# Shaping an antibody against GlpE, swap by swap

The antibody in this post covers a patch of GlpE, a thiosulfate sulfurtransferase from Pseudomonadota, where the last helix runs into the C-terminal tail and a helix from near the N-terminus lies alongside. The surface mixes acidic side chains, hydrophobic ones and exposed backbone.

Target sequence: MGNYKRISVDEVQGIISDDTTVVDVRDPDSYSAGHLENSVLLSNENIHQFIDNTDKSKPVIVYCYRGNSSQDAATFLCDHGFLNVYSMDGGFEDWIANDYKSVVASS

Starting design: VH: QVQLKESGPGLVAPSQSLSITCTVSGFSLTDYSVHWVRQPPGKGLEWLGVILYAGNTYYNSALMSRLSINRDNSKSQVFLKLNSLQTDDTAIYYCARGLRPGLHGLAYWGQGTLVTVSA VL: DIQMTQSPASLSASVGETVTITCRASENVNGRFAWYQHKQGKSPQLLVYNVNNLAEGVPSRFSGSGSGTQFSLKINSLQPEDFGSYYCQHDKSGLATFGGGTKLEIK

Structure prediction before any mutation:
């Protein structure tokens, strides 16, 4: 019984706002090469700080490469009190395939 | 002003390769994806493939073994290559661009170039 | 691959009539759906994007509708310049497919 919902890249594009938290669970090199604007790279090293410092009542969208491991991360966030958690189906690969905008990390 | 213009060989023999260049102006290839579409005589539109603004390519599954799309961003050119030509590859070939990233529709089209595959 | 089934294949109508062309996708295209007009000797012209948004310069007698897997193009008060072929298209996940087309002939 997962408390998170799976959504498409098109649905993500439609709901992203300044109040939405977007979380990237890929590796740092992938994040640097391209990621959703304003997304936070999440790792084992910073996940507890993220949990402690993030408003759990706000929507959280989690994505990975292809939408598989982001479901595990979404479950983990639900287990730590996040109320509106989404996993993006197809991940960053589908985001790009649907021609949505991405940004690179500053050098 | 957004423009796309196809340049192709006109007549090509079977089993040879087709190369078509789409020259664009009024936008950067790093900002917009470019699609290739063809129409065989008396038939409908057939999507061939796309090169995304990010550089990734996707192809019609029926043609992907023979088809490649490349670009030269500095020359504002996109290249279509189709190998192992058959007579049913005769068509008008178009390049096209969407209205803007994230919108679903091809708003800008080249005039098309006829390619005839005949012995 | 998503199949697009367009009907009818051909249609004859008189000036002033209202006609409707339909398109069915084999699976949900998440609103990534467009209609085109193609007149002999000219390049294709975008009529409707994102299901129901009229492209610039397209007369208001054209309208698109639908959701999920079923879509329609309606032409009110048919004019002589409306004859030609019409195509539906999706472009979900980097792959695009046109419908088989509808040839509209004016009586």
């Amino acid at each position: 019984m997962g408390n998170y919902k799976r959504i498409s890249v098109d649905e993500v594009q439609g709901i992203i706002s300044d109040d939405t938290t977007v979380v990237d669970v890929r590796d740092p090199d992938s994040y640097s090469a391209g990621h959703l604007e304003n997304s936070v790279l999440l790792s084992n090293e910073n996940i507890h700080q993220f949990i402690d410092n993030t408003d759990k009542s706000k929507p959280v969208i989690v994505y990975c490469y292809r939408g598989n491991s982001s479901q595990d991360a979404a479950t983990f966030l639900c287990d730590h009190g996040f109320l509106n958690v989404y996993s993006m189906d197809g991940g960053f690969e589908d985001w790009i395939a649907n021609d949505y905008k991405s940004v690179v990390a500053s050098s | 002003q957004v423009q796309l213009k196809e340049s192709g060989p006109g007549l090509v023999a079977p089993s040879q390769s087709l190369s078509i260049t789409c020259t664009v102006s009024g936008f950067s290839l790093t900002d917009y994806s470019v699609h290739w579409v063809r129409q065989p005589p008396g038939k409908g539109l057939e999507w061939l493939g796309v090169i995304l603004y990010a550089g990734n390519t996707y192809y019609n599954s029926a043609l992907m073994s023979r088809l490649s799309i490349n670009r030269d961003n500095s020359k504002s050119q996109v290249f279509l290559k189709l190998n192992s030509l058959q007579t049913d590859d005769t068509a008008i070939y178009y390049c096209a661009r969407g209205l803007r990233p994230g919108l679903h529709g091809l708003a800008y089209w080249g005039q098309g170039t006829l390619v005839t595959v005949s012995a | 691959d998503i199949q697009m089934t367009q009907s009818p294949a051909s249609l004859s109508a008189s000036v002033g009539e209202t006609v409707t062309i339909t398109c069915r996708a084999s699976e949900n295209v998440n609103g990534r759906f467009a209609w085109y007009q193609h007149k002999q000797g000219k390049s294709p012209q975008l009529l409707v994007y994102n299901v129901n948004n009229l492209a610039e310069g397209v007369p208001s007698r054209f309208s698109g509708s639908g959701s999920g897997t079923q879509f329609s193009l309606k032409i009110n008060s048919l004019q002589p310049e409306d004859f030609g072929s019409y195509y539906c298209q999706h472009d979900k996940s980097g792959l695009a497919t046109f419908g088989g087309g509808t040839k509209l002939e004016i009586k």

The binder is an antibody Fv with a heavy chain (HC) and a light chain (LC), each numbered sequentially from its first residue. Every structure and outcome here is a computed prediction, not a laboratory measurement. At each step, a script applies one or more swaps to the best design so far.

## Step 1: LC N30G

LC N30, in CDR-L1, lies against the target's D10 and hydrogen-bonds to it. The swap removes its side chain. By the model's reckoning, the N30G variant is a far weaker binder than the starting design, which stays in place.

The model cannot place the variant reliably. Losing the D10 contact may be responsible, and glycine may also loosen the loop.

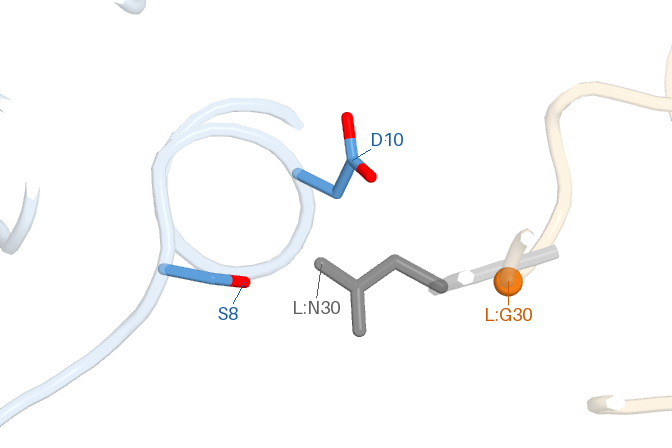
LC N30G beside target S8 and D10, with the old side chain in gray, the new residue in orange and the target's residues in blue. These views use one predicted model apiece and draw its polar contacts as dashes; only those that persist from model to model count as bonds in the text.

## Step 2: HC L52F

HC L52, in CDR-H2, rests on I96 and A97 of the target's last helix. With L52F, the binder is predicted to hold the target much less firmly, so leucine stays.

No dependable pose emerges. Phenylalanine is also hydrophobic, which suggests a problem of shape: its rigid ring may not fit so near the helix.

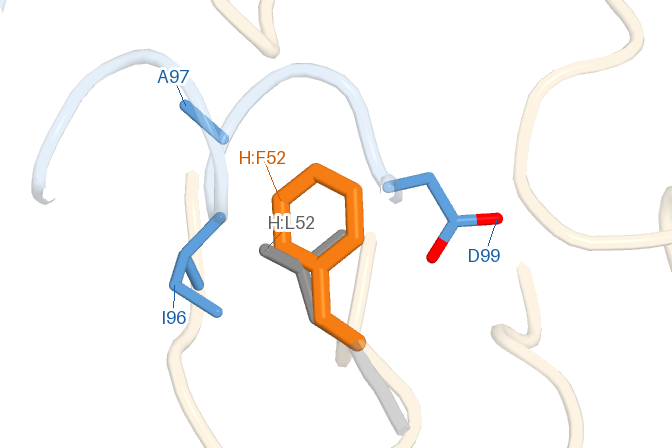
HC L52F laid onto the earlier design's pose, with target I96, A97 and D99.

## Step 3: HC Y53D, A54V and P101N

HC Y53 lies against the target's D99 and Y100 and hydrogen-bonds to the backbone of Y100 and S102. Its CDR-H2 neighbour HC A54 grazes target I96, while HC P101, in CDR-H3, grazes target D99. Judged against the starting design, this triple variant's predicted hold is far looser, and it is dropped.

Its placement is uncertain, and no one swap can be blamed. One possibility is that the new aspartate is repelled by target D99.

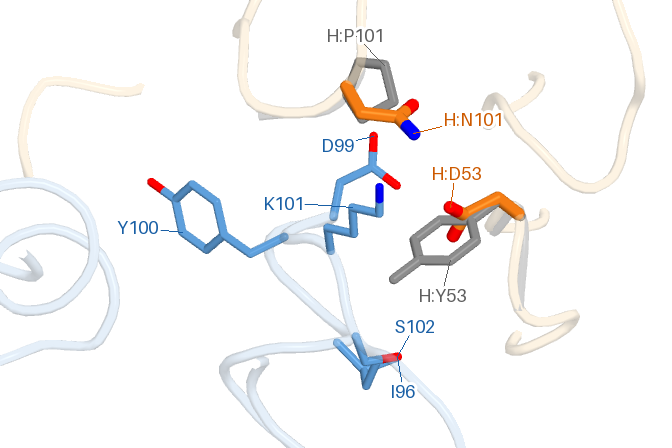
HC Y53D and P101N laid onto the earlier design's pose, with target I96 and D99 through S102.

## Step 4: HC A54L

HC A54, which only just reaches the target's I96, becomes the larger leucine. The A54L swap compromises predicted affinity, and the starting design remains the best so far.

There is no trustworthy pose to explain why, but extra hydrophobic bulk alone does not seem to be enough here.

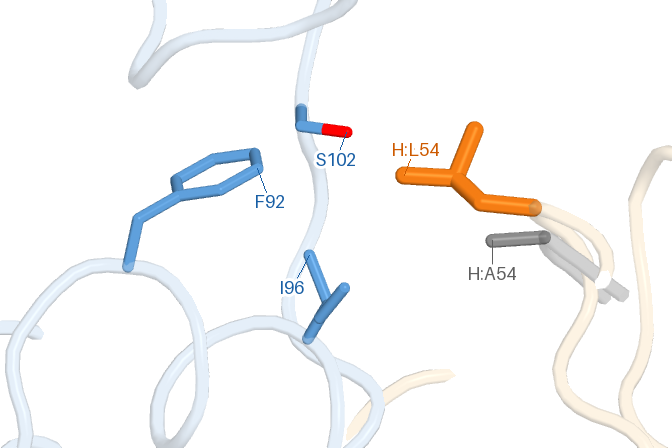
HC A54L with target F92, I96 and S102.

## Step 5: HC Y53N, HC A54I and LC D91F

This step replaces HC Y53, which lies along the target's tail, and HC A54, at the edge of target I96. It also changes LC D91, a CDR-L3 residue that brushes target N98. With these swaps, the complex is predicted to form more readily, and all three carry forward.

HC I54 nestles against the target's F92, I96, S102, V103 and V104, spanning helix and tail. HC N53 keeps only the hydrogen bond to the target's S102 backbone, and LC F91 still just brushes target N98. Elsewhere, HC P101 meets target K101 and HC H104 bonds to the target's N98 backbone. LC R32 loses its own bond to that backbone, and LC S93 loses one to target D94.

Covering a hydrophobic patch with isoleucine is an appealing explanation, but this step cannot separate the three swaps.

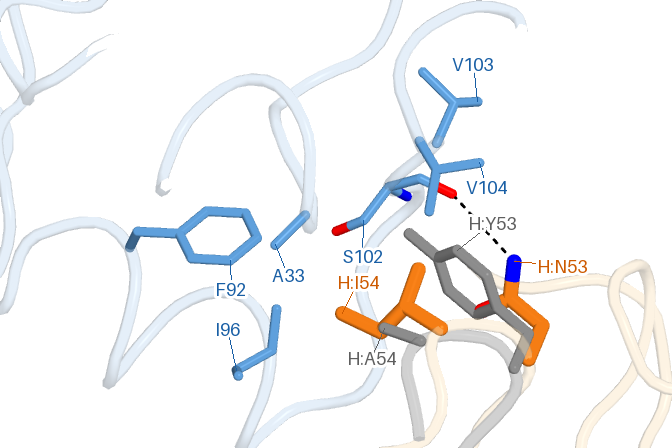
HC A54I and Y53N, with the old binder laid onto the new pose, near target F92, I96, S102, V103 and V104.

## Step 6: LC G31N

LC G31, in CDR-L1, has no consistent contact with the target. By the model's reckoning, the G31N variant is a stronger binder than the best design so far, and takes its place.

The asparagine makes no lasting contact either. However, LC N30 gains a hydrogen bond to target D10, while LC R32 loses one to target N98. The benefit is probably indirect, perhaps because replacing glycine steadies the loop.

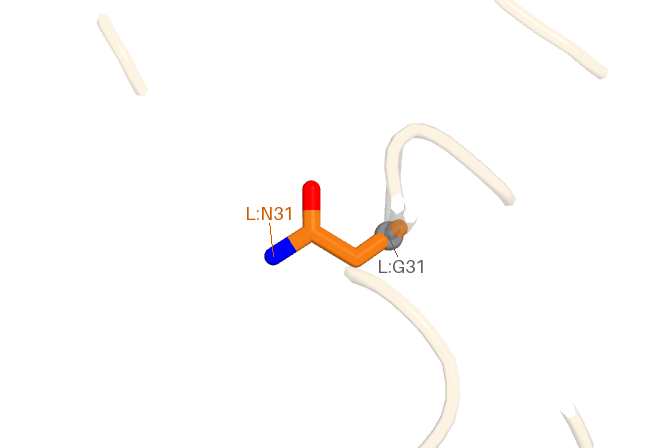
LC G31N, with no target residue close enough to be drawn.

## Step 7: HC G102R

HC G102, in CDR-H3, forms a backbone-to-backbone hydrogen bond with the target's D99. With G102R, the binder is expected to hold the target far less firmly, and glycine stays.

The model settles on no clear arrangement. A backbone bond requires a close approach, which may leave no room for arginine.

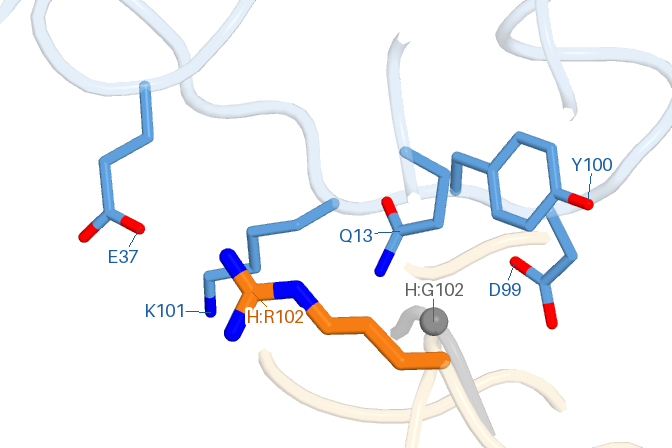
HC G102R with target Q13, E37, D99, Y100 and K101.

## Step 8: LC R32L

LC R32, in CDR-L1, forms a salt bridge with the target's D10, leans on N98 and hydrogen-bonds to Y100. Judged against the best design so far, the R32L variant's modelled hold is firmer, and the swap is kept.

Leucine retains only the contact with target N98. LC S93 gains a backbone-to-backbone bond with target A97, while HC I54 loses target V103 and HC H104 loses target N98 and Y100. A compact nonpolar side chain may let the light chain settle more comfortably, and an exposed salt bridge is often worth little because water competes for both charges.

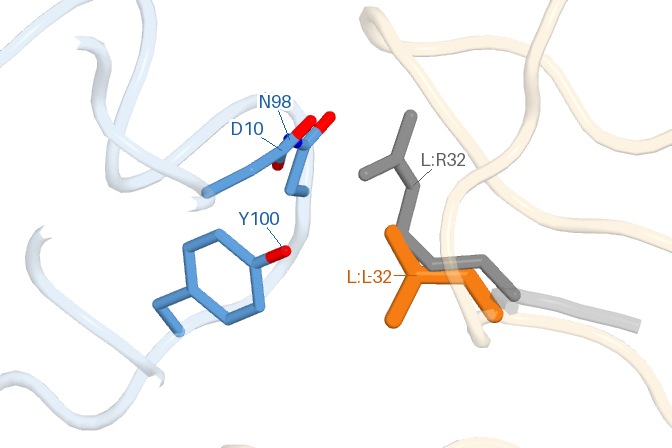
LC R32L with target D10, N98 and Y100.

## Step 9: LC G94F

LC G94, in CDR-L3, hydrogen-bonds through its backbone to the backbone of the target's A97. The G94F swap severely compromises predicted affinity and is discarded.

The variant has no reliable pose. A ring could crowd the end of the target helix, or the loop may need a bend that glycine adopts most easily.

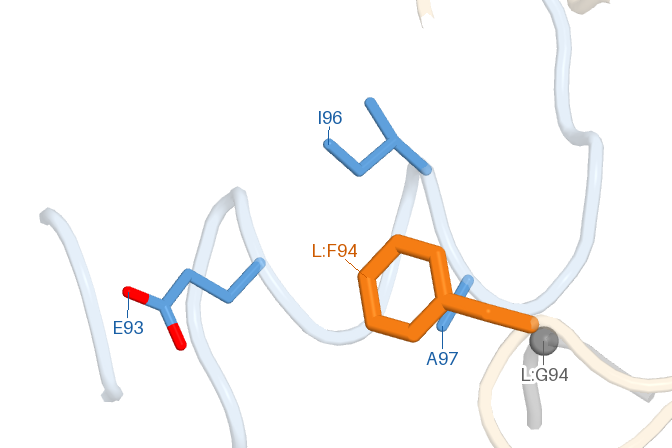
LC G94F with target E93, I96 and A97.

## Step 10: LC N30K

LC N30, which at this point rests against the target's D10, becomes lysine. After N30K, the complex is predicted to form about as readily as before, and the best design so far keeps its asparagine.

Lysine also rests against target D10, but no salt bridge appears. Together with step 1, this suggests that having a side chain here matters more than its charge.

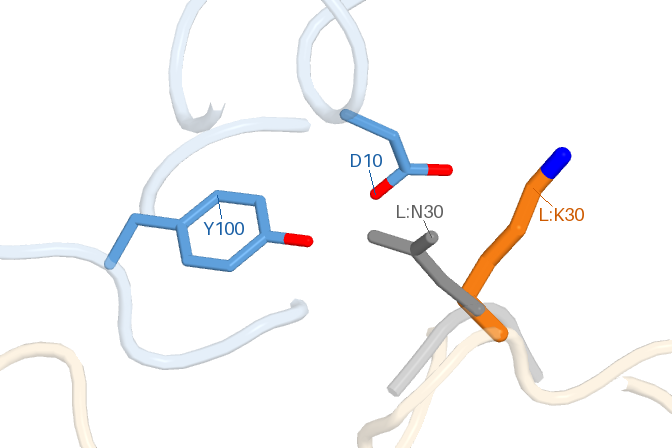
LC N30K with target D10 and Y100.

## Step 11: LC L32E

LC L32, which sits against the target's N98, becomes glutamate. By the model's reckoning, the L32E variant is a weaker binder than the best design so far, so leucine remains.

Glutamate instead touches and hydrogen-bonds to target Y100, and LC N30 gains a bond to target N98. Meanwhile, the backbone bonds from HC G102 to target D99 and from LC S93 to target A97 disappear. A negative charge near target D10 may shift the binder. Leucine has now outdone side chains of both charges here.

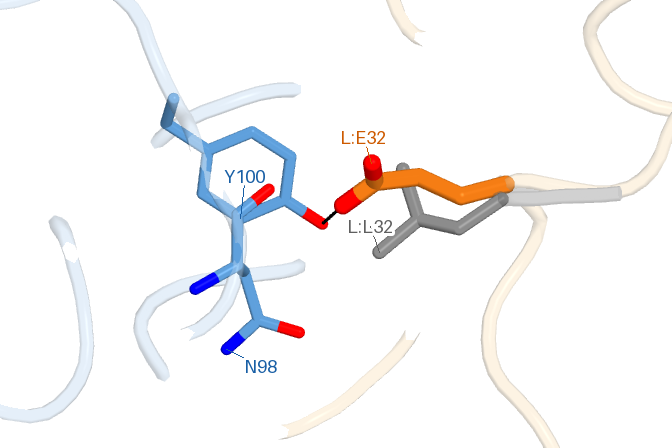
LC L32E with target N98 and Y100.

## Step 12: HC I54L

HC I54 contacts the target's F92, I96, S102 and V104. Leucine has the same atoms but branches one carbon farther from the backbone. With I54L, the binder is predicted to hold the target less firmly, and isoleucine stays.

Leucine keeps only target S102, and nearby HC L52 loses its contact with target I96. The patch appears to select for isoleucine's shape, which fits step 4 and supports a role for A54I in step 5.

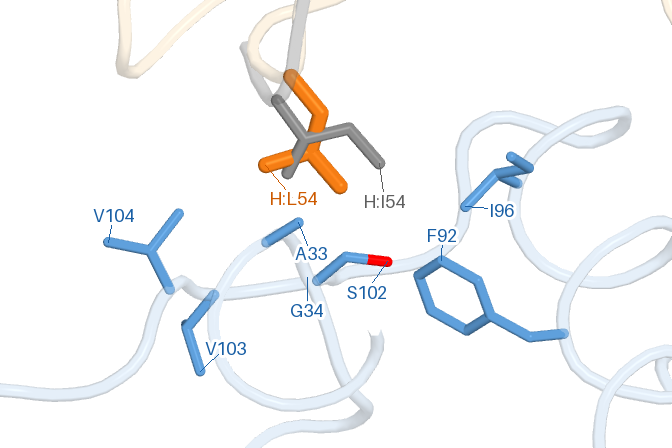
HC I54L with target F92, I96, S102 and V104 and their neighbours.

## Step 13: HC Y58N

HC Y58, in CDR-H2, covers the target's A97. Judged against the best design so far, the Y58N variant's computed hold is looser, so tyrosine is retained.

Asparagine makes no persistent contact, and LC S93 loses its backbone bond to target A97. New contacts from HC H104 to target N98 and Y100, and from LC K92 to target N98, do not compensate. The shorter side chain probably cannot reach the helix as the ring does.

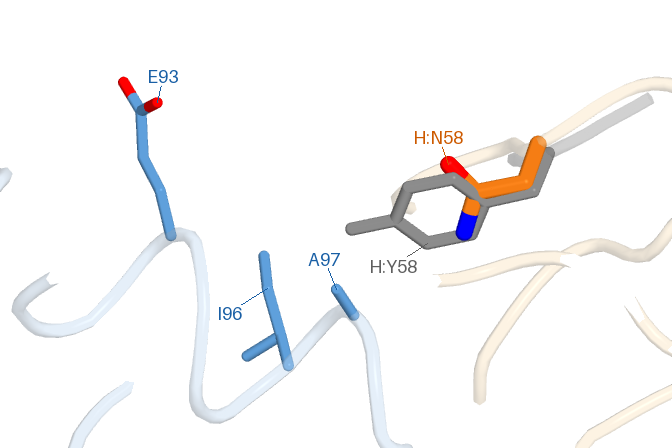
HC Y58N with target E93, I96 and A97.

## Step 14: HC P101G

HC P101 leans on the target's K101, and the swap trades the most constrained residue for the most flexible. P101G boosts predicted affinity and joins the best design so far.

Glycine only skims the target's D99, Y100 and K101, while LC K92 gains a contact with target N98. The contacts hardly explain the gain. Removing the proline ring may let CDR-H3 follow the target's tail with less strain.

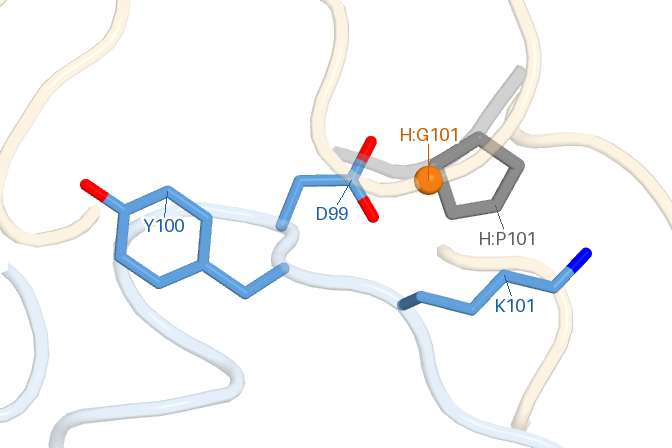
HC P101G with target D99, Y100 and K101.

## Step 15: LC F91Y

LC F91 now lies against the target's N98 and D99, and tyrosine adds a hydroxyl to its ring. After F91Y, the complex is predicted to form far less readily, so phenylalanine stays.

No convincing pose is found. The ring's tip may occupy a tight space where a hydroxyl lacks either room or a hydrogen-bonding partner.

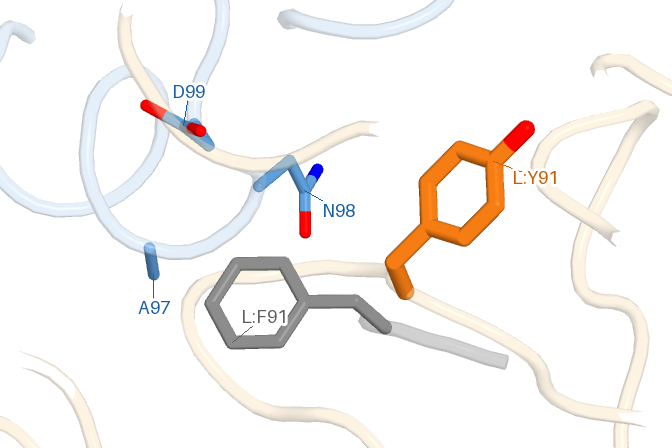
LC F91Y laid onto the earlier design's pose, with target A97, N98 and D99.

## Step 16: HC L52Y, Y58H and G102A

HC L52 touches the target's I96 and D99, HC Y58 covers target A97 and bonds to its backbone, and HC G102 pairs with the backbone of target D99. By the model's reckoning, the triple variant is a far weaker binder than the best design so far, and none of its swaps is kept.

Its pose is unresolved, and the blame cannot be divided. Each position has already fared worse with a different single swap, so any of them could contribute.

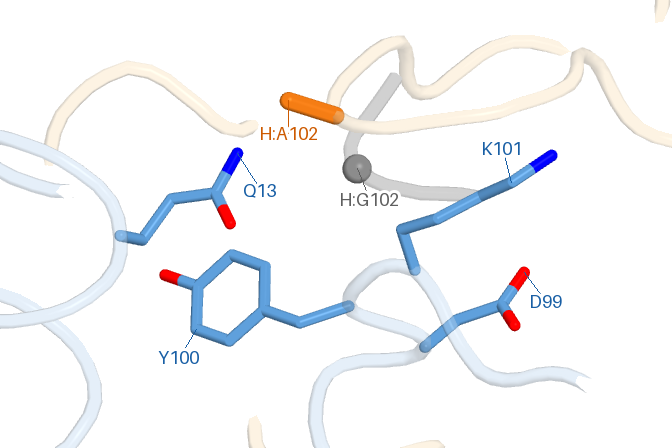
HC G102A laid onto the earlier design's pose, with target Q13, D99, Y100 and K101.

## Step 17: HC G102D

HC G102, the backbone partner of the target's D99, becomes aspartate. With G102D, the binder is predicted to hold the target much less firmly, and glycine is retained.

The backbone bond is gone, and aspartate merely grazes the target's Q13 and K101. HC S33 gains a hydrogen bond to target D99, while LC K92 loses target N98. Since arginine also fares badly here, crowding or a need for glycine's flexibility is a likelier cause than charge alone.

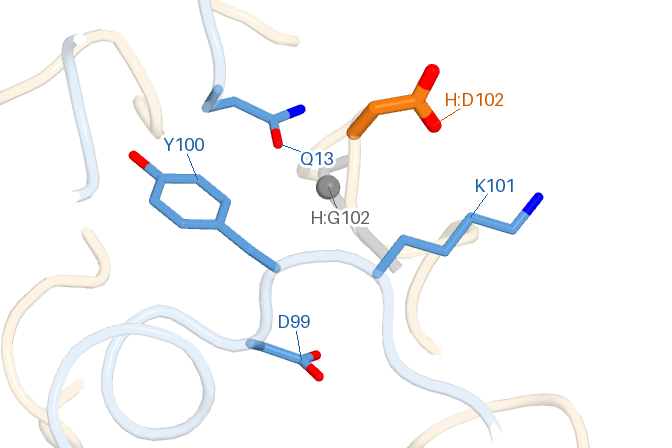
HC G102D with target Q13, D99, Y100 and K101.

## The final design

The best design overall comes from step 14 and is predicted to bind far better than the start, with a confidently modelled interface. It carries HC Y53N, A54I and P101G, along with LC G31N, R32L and D91F.

Final sequence: VH: QVQLKESGPGLVAPSQSLSITCTVSGFSLTDYSVHWVRQPPGKGLEWLGVILNIGNTYYNSALMSRLSINRDNSKSQVFLKLNSLQTDDTAIYYCARGLRGGLHGLAYWGQGTLVTVSA VL: DIQMTQSPASLSASVGETVTITCRASENVNNLFAWYQHKQGKSPQLLVYNVNNLAEGVPSRFSGSGSGTQFSLKINSLQPEDFGSYYCQHFKSGLATFGGGTKLEIK

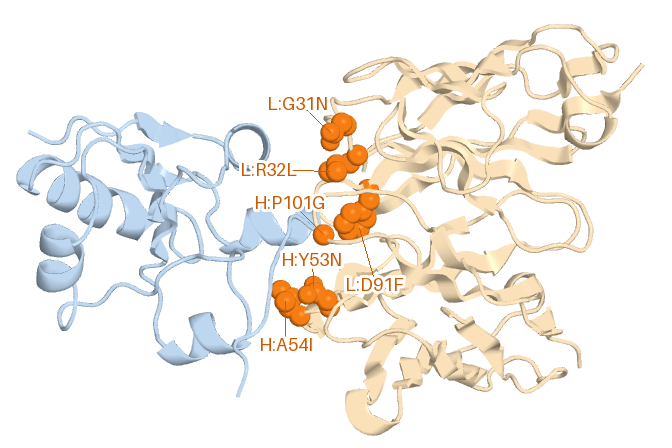
The whole final complex, with the target in pale blue, the binder in pale orange and the side chains that differ from the start as orange spheres.

## What GlpE wants from a binder

The predictions favor a close approach to the target's backbone from A97 to D99. HC G102, LC S93 and LC G94 hydrogen-bond to this stretch through their own backbones, and both glycines are best left alone. Glycine is also preferred to proline at HC 101.

Around that core, they favor hydrophobic side chains of particular shapes: isoleucine at HC 54 against target F92, I96 and V104, leucine at HC 52 against target I96, tyrosine at HC 58 over target A97, and phenylalanine at LC 91 against target N98 and D99. In CDR-L1, they favor asparagine or lysine at LC 30 beside target D10, asparagine over glycine at LC 31, and leucine at LC 32.

The predictions argue against charge at LC 32, glycine at LC 30, a ring at HC 52 and added bulk where the backbones meet. Even conservative swaps deserve caution, since leucine at HC 54 and tyrosine at LC 91 both lower predicted affinity.